# Fitting a minibinder to a cysteine hydrolase, substitution by substitution

A protein surface that mixes exposed backbone, nonpolar patches and charged loops poses several chemical problems at once. Backbone groups need hydrogen-bond partners, nonpolar side chains need a cover of matching shape, and charges need compensation for the water they lose. Our target, a cysteine hydrolase from Pseudomonadota, presents such a surface to a 72-residue minibinder.

Target sequence: MYPSPWSNKRSDKARSAGAPIFLARHIGPAGSPIEPDSPLTMVAQELKLLGGEVVFEKRRANAFEMTGLADNLRSRGATGVVITGMKTQYCVDSTCRAARDLGFDAVLVAEGHTCSDTPMMKAKDIVAHHNATLDGPFCRLVRAEEWNF

Starting binder: NLKYLSEEEKEYIKEALKNILIIIKKARKKEEELKKELAKAKKEGDEEEIKKIRIKFVVLNNFVMIILIRIQ

Predicted structure:
Amino acid sequence: MYPSPWSNKRSDKARSAGAPIFLARHIGPAGSPIEPDSPLTMVAQELKLLGGEVVFEKRRANAFEMTGLADNLRSRGATGVVITGMKTQYCVDSTCRAARDLGFDAVLVAEGHTCSDTPMMKAKDIVAHHNATLDGPFCRLVRAEEWNF
Amino acid sequence: NLKYLSEEEKEYIKEALKNILIIIKKARKKEEELKKELAKAKKEGDEEEIKKIRIKFVVLNNFVMIILIRIQ
């Protein structure tokens, strides 16, 4: 039985009432650099600048897989999600496709995701490719500065 | 269709996106810095520094942020 991917500390309770931002932290197996207790998972500190984020852990690229995220969003009345993060071709891709399959209105922000170069492709081309591929069947692509809700 | 978002929800989403784009820009900048450090460590044959830098790449790349949208 896995421990709950949701924190029950006081900060989560206080913040979740007023802030609809969810942060999925990917954690790896024991012995890896991103194991559950690793101090090297400090990316979340930059994200504290937003305030009120609901932080949860995921073990798969798909943020919905085995996390209870879909039930949590539905209990809060969510019918759509805006997806951002890293990496474009892994967690962002997988989560976009899952959100649409689960019945959410999925929105991908064109500038809101990035990745590393691979031996075969530059990051900018990977991002552009995924924006083009995901837009339509899997999400609605929007530009952050031009988004008219 | 998101046409029924309240003005408060729209404003929250706009502010959140502004902050998220700053975070993405910082991540891209950090990755470019790590690439330069890695190239230097490889040129110098510093295997311990190469190891440390590769771990930093792994840590940098492990999050997804999801903004909730309620349509009433």

All structures here are models, so every effect on binding is a prediction rather than a measurement.

The starting binder lays its first helix across the target from Phe149 to Asp117, and its second helix near target Leu40 and Lys87. Its C-terminal strand runs between two target strands, hydrogen-bonding to the backbone of both.

Each step makes one or more substitutions in the binder and is compared with the baseline, the best design so far. Substitutions carry forward only when a step improves on that baseline.

## Step 1: I66V

Predicted affinity is essentially unchanged by I66V. This binder strand position loses side-chain contact with target Val81 but keeps its backbone pairing with target Phe22. Valine, like isoleucine, is β-branched and suits a strand, which may explain why the lost methyl group matters little.

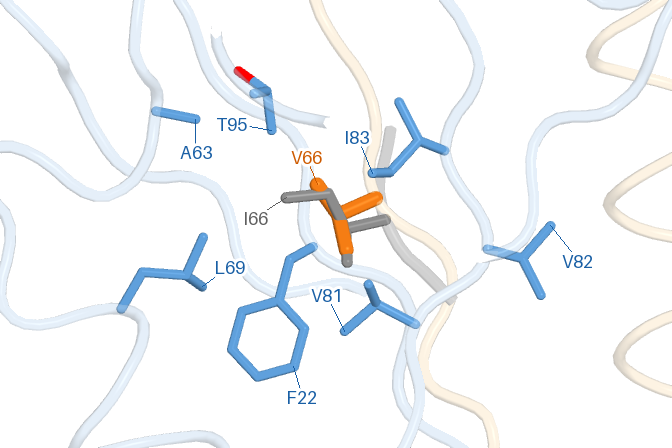
I66V near target Phe22 and Val81, with the old side chain gray, the new one orange and target residues blue. Only one of the repeated predictions is pictured each time, with dashes for its possible hydrogen bonds; a bond that most other predictions lack is treated as absent in the text.

## Step 2: L2S, I55F, N62S and F63L

Together, L2S, I55F, N62S and F63L are computed to be unfavorable. Binder position 2 leaves target Trp147, and position 55 leaves target Leu40. Binder Ser62 and Leu63 no longer pair with the backbone of target His26 and Met86, respectively. Both packing and hydrogen bonding erode, so no single substitution can be blamed.

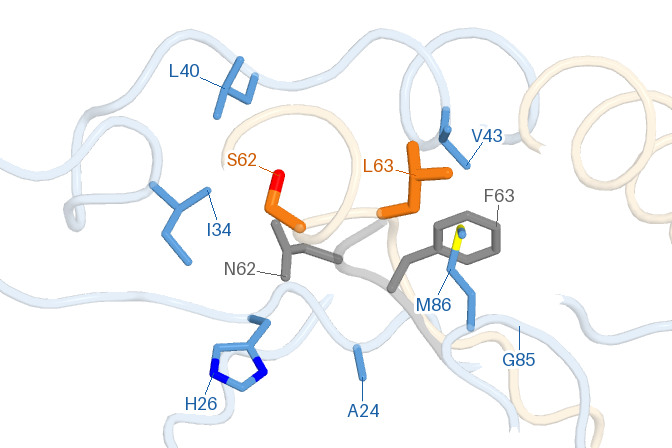
F63L and N62S near target His26, Val43 and Met86.

## Step 3: K10F, Y12E and N62I

K10F, Y12E and N62I leave predicted affinity about level. Binder Phe10 reaches target Trp147 as well as Phe149. Binder Glu12 trades packing on target Pro20 and Ile21 for a hydrogen bond to the target's Ala19 backbone, while binder Ile62 touches target His26 without the former backbone bond. Gains and losses may cancel.

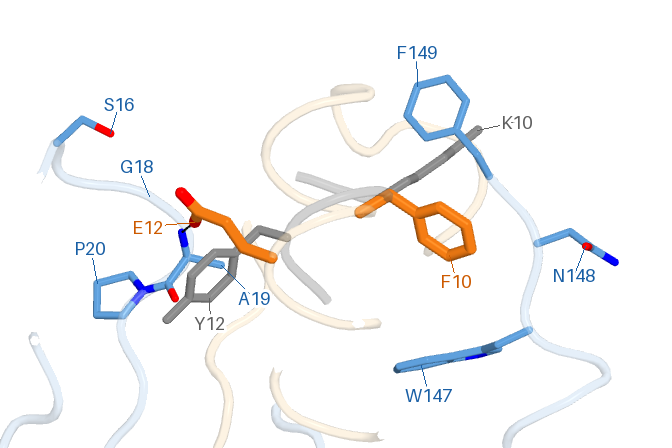
Y12E and K10F near target Ala19, Pro20, Trp147 and Phe149.

## Step 4: Y12E

On its own, Y12E is computed to be neutral. The binder loses the ring that covered target Pro20 and Ile21, and the glutamate only grazes target Ala14. That aromatic contact appears to contribute little in this design.

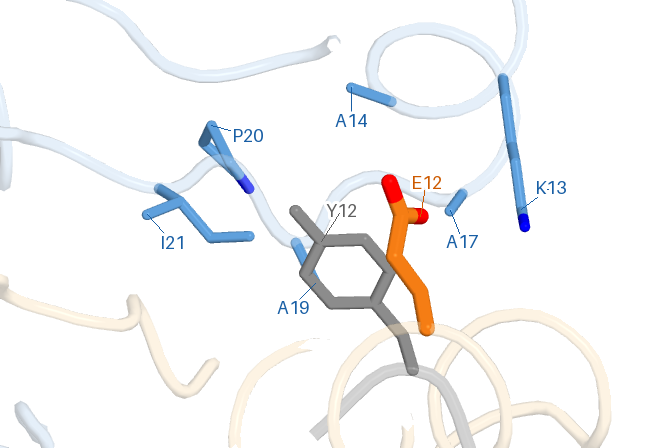
Y12E near target Ala14, Pro20 and Ile21.

## Step 5: K26I

With K26I, predicted affinity holds steady. Neither lysine nor isoleucine at this position in the binder's first helix makes lasting contact with the target. Extra hydrophobicity is unlikely to help where there is nothing to bury it against.

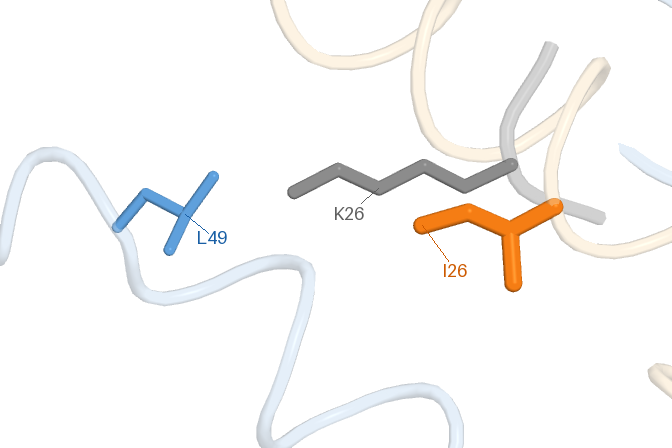
K26I with target Leu49.

## Step 6: L2M, Y12H, N19Q and I69A

Predicted affinity is lower with L2M, Y12H, N19Q and I69A. Binder Ile69 had packed against target Gly80, Val81 and Val82. Alanine instead pairs with target Pro20, suggesting that the strand slips after losing a bulky anchor. Binder Met2 also leaves target Trp147, and contact with target Leu50 passes from binder position 19 to 12, so the cause is not isolated.

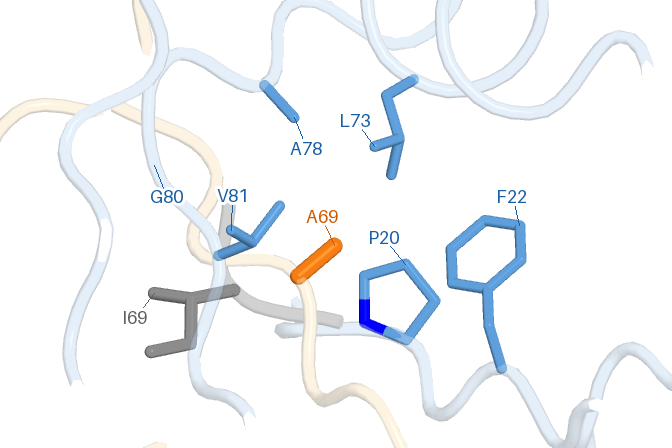
I69A near target Pro20, Phe22 and Val81, with the old binder overlaid on the new pose.

## Step 7: L2I, I67Q and R70H

The combination of L2I, I67Q and R70H is computed to be strongly unfavorable. The variant has no reliable modeled placement, so its contacts cannot be read. Binder Ile67 had both paired with and packed on target Val82. A polar amide on that nonpolar surface is a plausible cause, though the other substitutions may contribute.

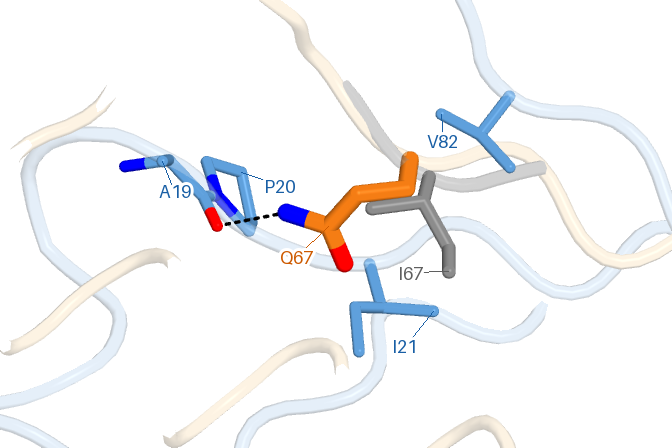
I67Q near target Pro20, Ile21 and Val82.

## Step 8: L17F

L17F makes no clear difference to predicted affinity. In the binder's first helix, the ring keeps leucine's contact with target Trp147 and extends to target Val82, Val109 and Ala144. The patch accommodates a larger group, but touching more residues does not guarantee a better fit.

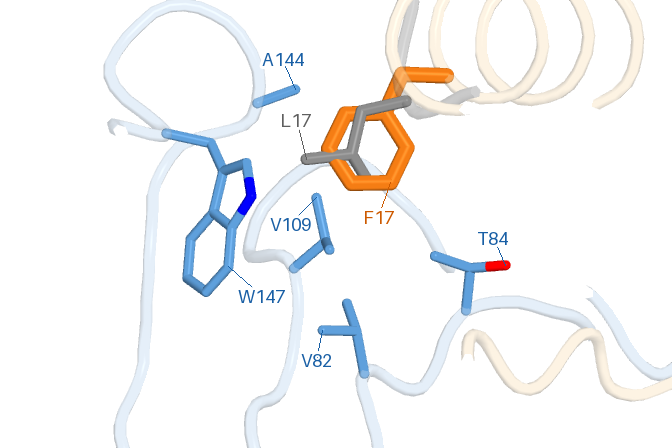
L17F near target Val82, Val109, Ala144 and Trp147.

## Step 9: I13V, K14Y, F63I and I69M

I13V, K14Y, F63I and I69M lower predicted affinity. Binder Tyr14 picks up target Trp147 as Val13 loses it. Binder Ile63 retains only side-chain contact with target Met86, and binder Met69 loses the backbone pairing with target Thr79 and Gly80. As in step 6, replacing binder Ile69 accompanies a loss, perhaps because the strand's end is less well seated.

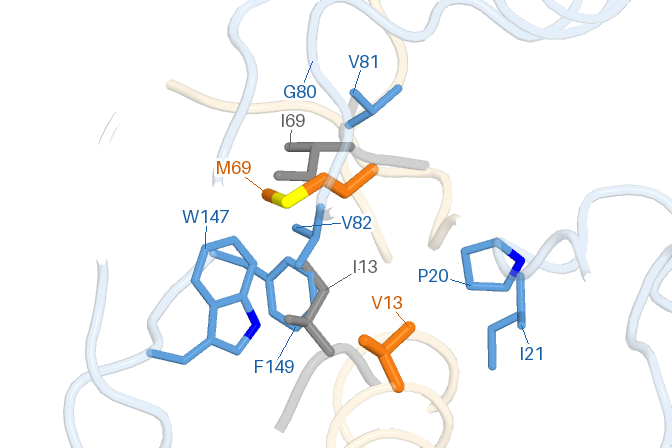
I69M and I13V near target Val81, Val82, Trp147 and Phe149.

## Step 10: L21W, F63L and I71M

Predicted affinity is far lower with L21W, F63L and I71M, and the models give no trustworthy arrangement of the complex. Binder Leu21 had rested against target Glu111, where tryptophan may be too bulky. The binder also loses the Phe63 ring from target Leu23 and Leu47, and its strand end changes, so the explanation remains open.

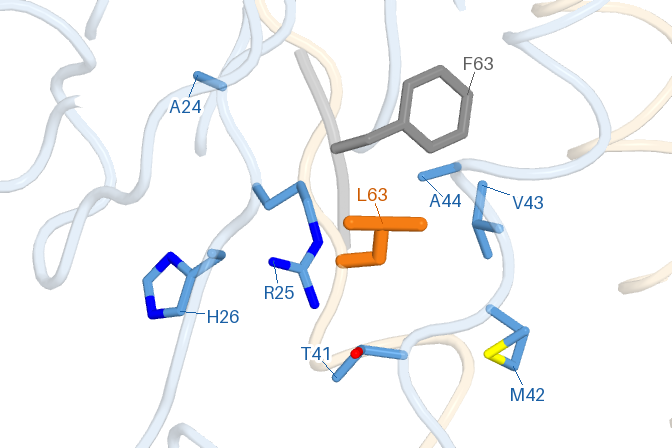
F63L near target Ala24, His26 and Val43, with the variant overlaid on the earlier pose.

## Step 11: I23M, F63L and L68Q

I23M, F63L and L68Q are computed to be roughly neutral. Binder Leu63 makes only glancing contacts, while binder Met23 reaches target Ala44, Leu47 and Met86, possibly covering surface that the ring vacates. Binder Gln68 keeps target Pro20 but loses Leu73 and Ala78. F63L can evidently be tolerated, so it is unlikely to explain steps 2 and 10 alone.

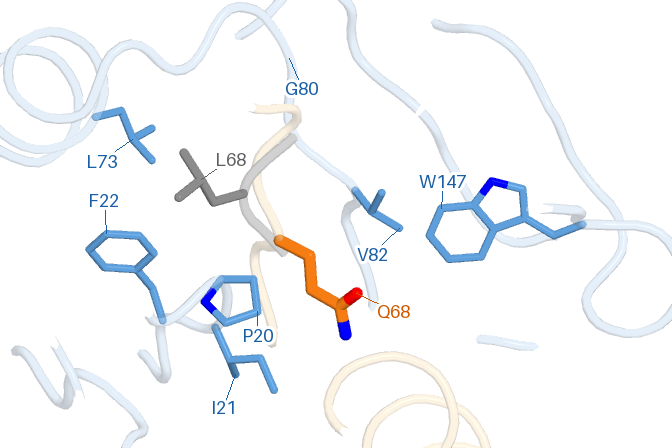
L68Q near target Pro20, Phe22 and Leu73.

## Step 12: N19Q, F63I and L68I

Predicted affinity stays about the same with N19Q, F63I and L68I. Binder positions 19 and 63 lose most of their packing. Binder Ile68 now pairs with target Val82 instead of Pro20, a change of register, meaning which residues face each other across the strands. The binder strand seems able to sit in more than one way.

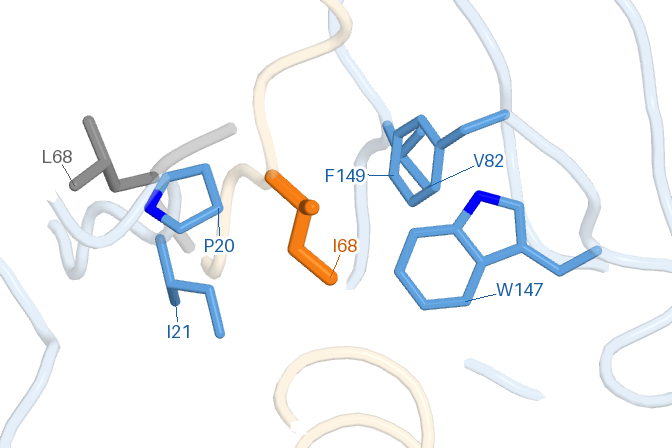
L68I near target Pro20, Ile21 and Val82, with the old binder overlaid on the new pose.

## Step 13: A27R, N61E and I71L

A27R, N61E and I71L are computed to be favorable, and all three enter the baseline. Binder Arg27 forms a salt bridge with target Glu46 and packs on target Met86. Binder Glu61 adds a salt bridge to target Lys87 while keeping the hydrogen bond to target Ser116. Binder Leu71 exchanges a hydrogen bond to target Thr79 for packing on Ala78.

Placing opposite charges beside existing target charges is a reasonable explanation for the gain, although the individual contributions are not separated.

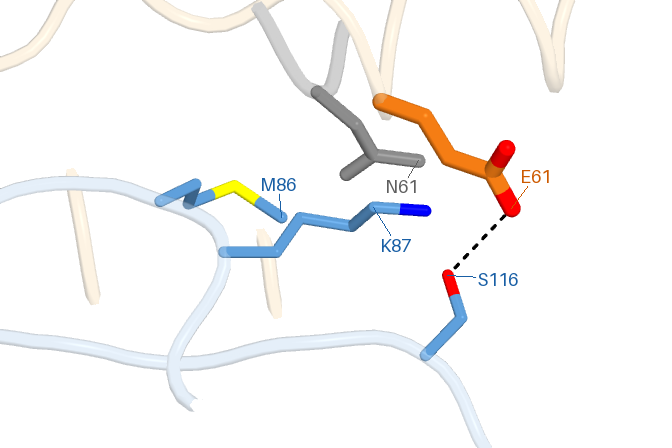
N61E near target Met86, Lys87 and Ser116.

## Step 14: I13L

Predicted affinity is higher with I13L, which joins the baseline. The binder side chain keeps target Pro20 and Phe149 while exchanging Trp147 for Ile21. Elsewhere, binder Leu68 gains target Phe149 and binder Arg70 gains target Trp147, as binder Lys14 and Leu17 give up those respective contacts.

This single substitution moves a branch without changing size. Leucine may fit the nonpolar cluster better, and it also favors helices more than isoleucine does.

The binder strand in this baseline sits one residue along from its starting register. Binder positions 66, 68 and 70 now pair with target Thr84, Val82 and Gly80, respectively.

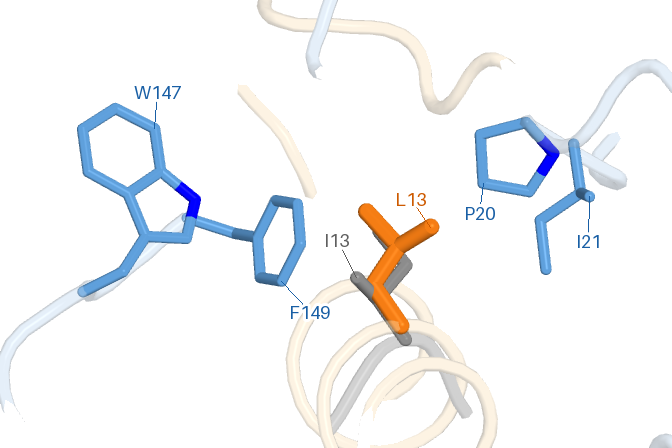
I13L near target Pro20, Ile21, Trp147 and Phe149.

## Step 15: L13G, K14N, I67V and L68D

L13G, K14N, I67V and L68D are computed to be unfavorable. Glycine strips away binder position 13's packing and tends to destabilize helices. The pose shifts, with binder Val67 and Asp68 returning to the starting register. Binder Asp68 gains a salt bridge to target Arg76, and binder Asn14 bonds to the target's Phe149 backbone, but these apparently cannot replace the nonpolar packing of the two leucines.

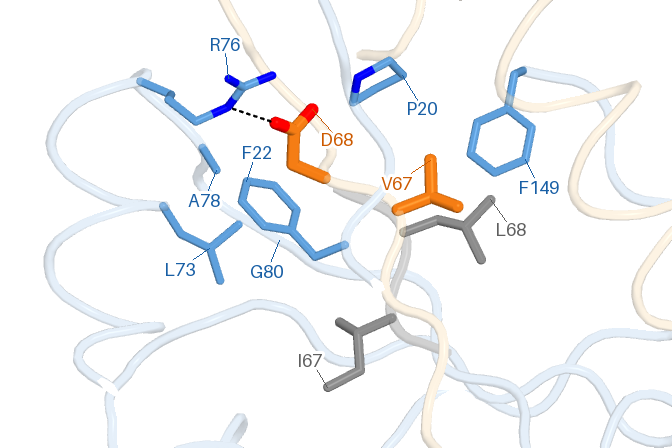
L68D and I67V near target Pro20, Arg76 and Phe149, with the old binder overlaid on the new pose.

## Step 16: Y12F, K14Y, I66Q and R70F

Y12F, K14Y, I66Q and R70F barely alter predicted affinity. Binder Phe12 loses hydrogen bonds to target Gly51 and Glu53, while binder Tyr14 gains bonds to target Asn148 and Phe149. Binder Gln66 preserves the pairing with target Thr84.

Binder Phe70 gives up a salt bridge to target Asp105, but escapes the like charge of target Arg140 and adds packing on target Val81, Val82 and Val107. These exchanges may balance.

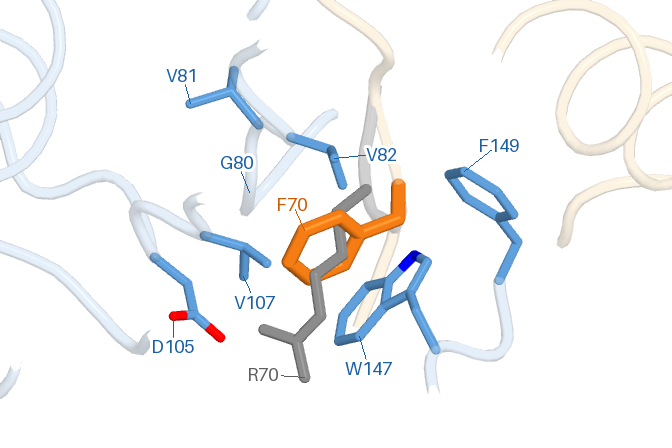
R70F near target Val82, Asp105, Val107 and Trp147.

## Step 17: L5Y, V64T, I66V and L68F

Predicted affinity is higher with L5Y, V64T, I66V and L68F, and this set becomes the baseline. Binder Tyr5 spans target Pro20 and Phe149. Binder Thr64 trades nonpolar packing for hydrogen bonds to the backbone of target Ala24 and Met86, while binder Val66 keeps its predecessor's contacts.

Binder Phe68 retains target Ile21, Val82 and Phe149 and also reaches Thr84. Fuller packing and better-satisfied backbone groups could both contribute.

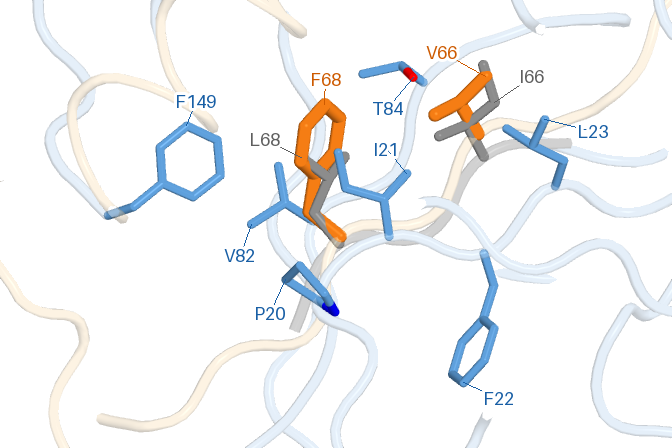
I66V and L68F near target Ile21, Leu23, Val82, Thr84 and Phe149.

## Step 18: F68M

F68M alone is computed to be unfavorable. The binder keeps its backbone pairing with target Val82 and its contact with Phe149, but loses side-chain packing on target Ile21, Val82 and Thr84. Binder Thr64 also loses its bond to target Ala24. Because methionine is nonpolar too, the comparison suggests that the ring's breadth and rigidity matter here.

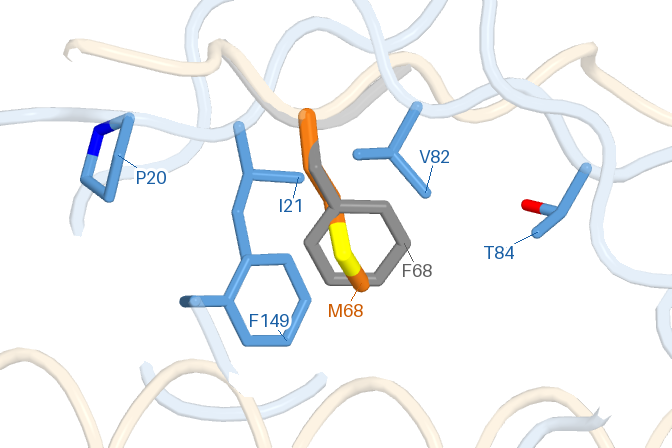
F68M near target Ile21, Val82, Thr84 and Phe149.

## Step 19: K35E, F68Y and L71I

With K35E, F68Y and L71I, predicted affinity is lower. Binder Glu35 turns a salt bridge with target Asp117 into a meeting of like charges, despite bonding to its backbone. Binder Tyr68 leaves target Val82 and Phe149 for Pro20, Phe22 and Leu73, perhaps because its hydroxyl is poorly accommodated in the former site. Binder position 71 stays peripheral. Charge reversal and strand rearrangement are both plausible causes.

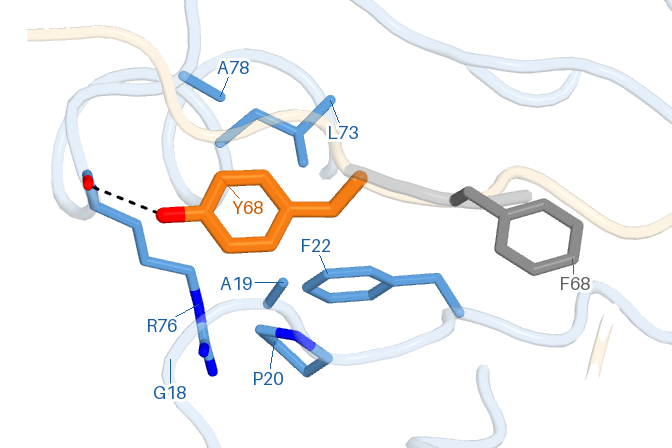
F68Y near target Pro20, Phe22, Leu73 and Arg76.

## The resulting design

The best design is the baseline from step 17, carrying L5Y, I13L, A27R, N61E, V64T, I66V, L68F and I71L. Its predicted affinity is far higher than that of the starting binder, and its interface is modeled with confidence.

Final binder: NLKYYSEEEKEYLKEALKNILIIIKKRRKKEEELKKELAKAKKEGDEEEIKKIRIKFVVLENFTMVIFIRLQ

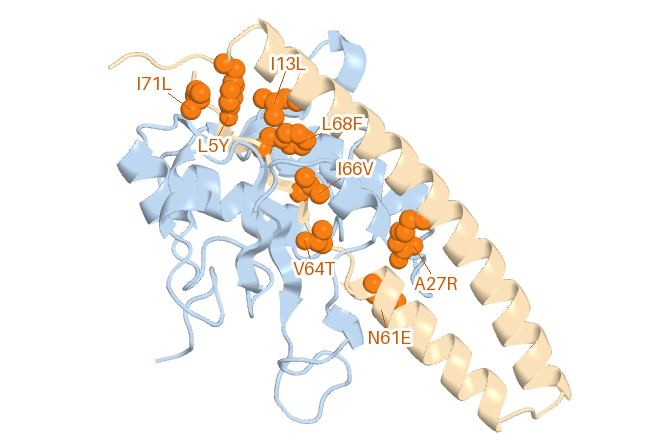
The whole final complex, with the target pale blue, the binder pale orange and side chains that differ from the start as orange spheres.

## What the predictions favor for this target

The models favor a binder strand that pairs with target Pro20 to Ala24 on one side and Thr79 to Met86 on the other. Binder Thr64 supplies hydrogen bonds at its entrance, and nonpolar residues occupy positions 65 to 69. Isoleucine is the best-supported choice at binder positions 67 and 69, since every variant replacing either has lower predicted affinity, though always alongside other substitutions.

The clearest side-chain preferences surround target Pro20, Ile21, Val82 and Phe149. Single substitutions favor leucine over isoleucine at binder position 13 and phenylalanine over methionine at 68. Binder Tyr5 borders the same cluster.

Around the edges, the predictions favor complementary charge, with binder Glu61 facing target Lys87 and binder Lys35 facing target Asp117. Binder Arg27 arrives with a gain, but its bridge to target Glu46 does not persist in the final model. Binder positions 12, 17, 26, 63, 66 and 70 each tolerate alternatives in at least one setting.

The predictions argue against shrinking binder position 13 or 69, placing glutamine at 67 or aspartate at 68, and setting an acid opposite target Asp117, with the caution that each was tried only in combination. They favor designs that keep the strand paired and the nonpolar cluster closely filled.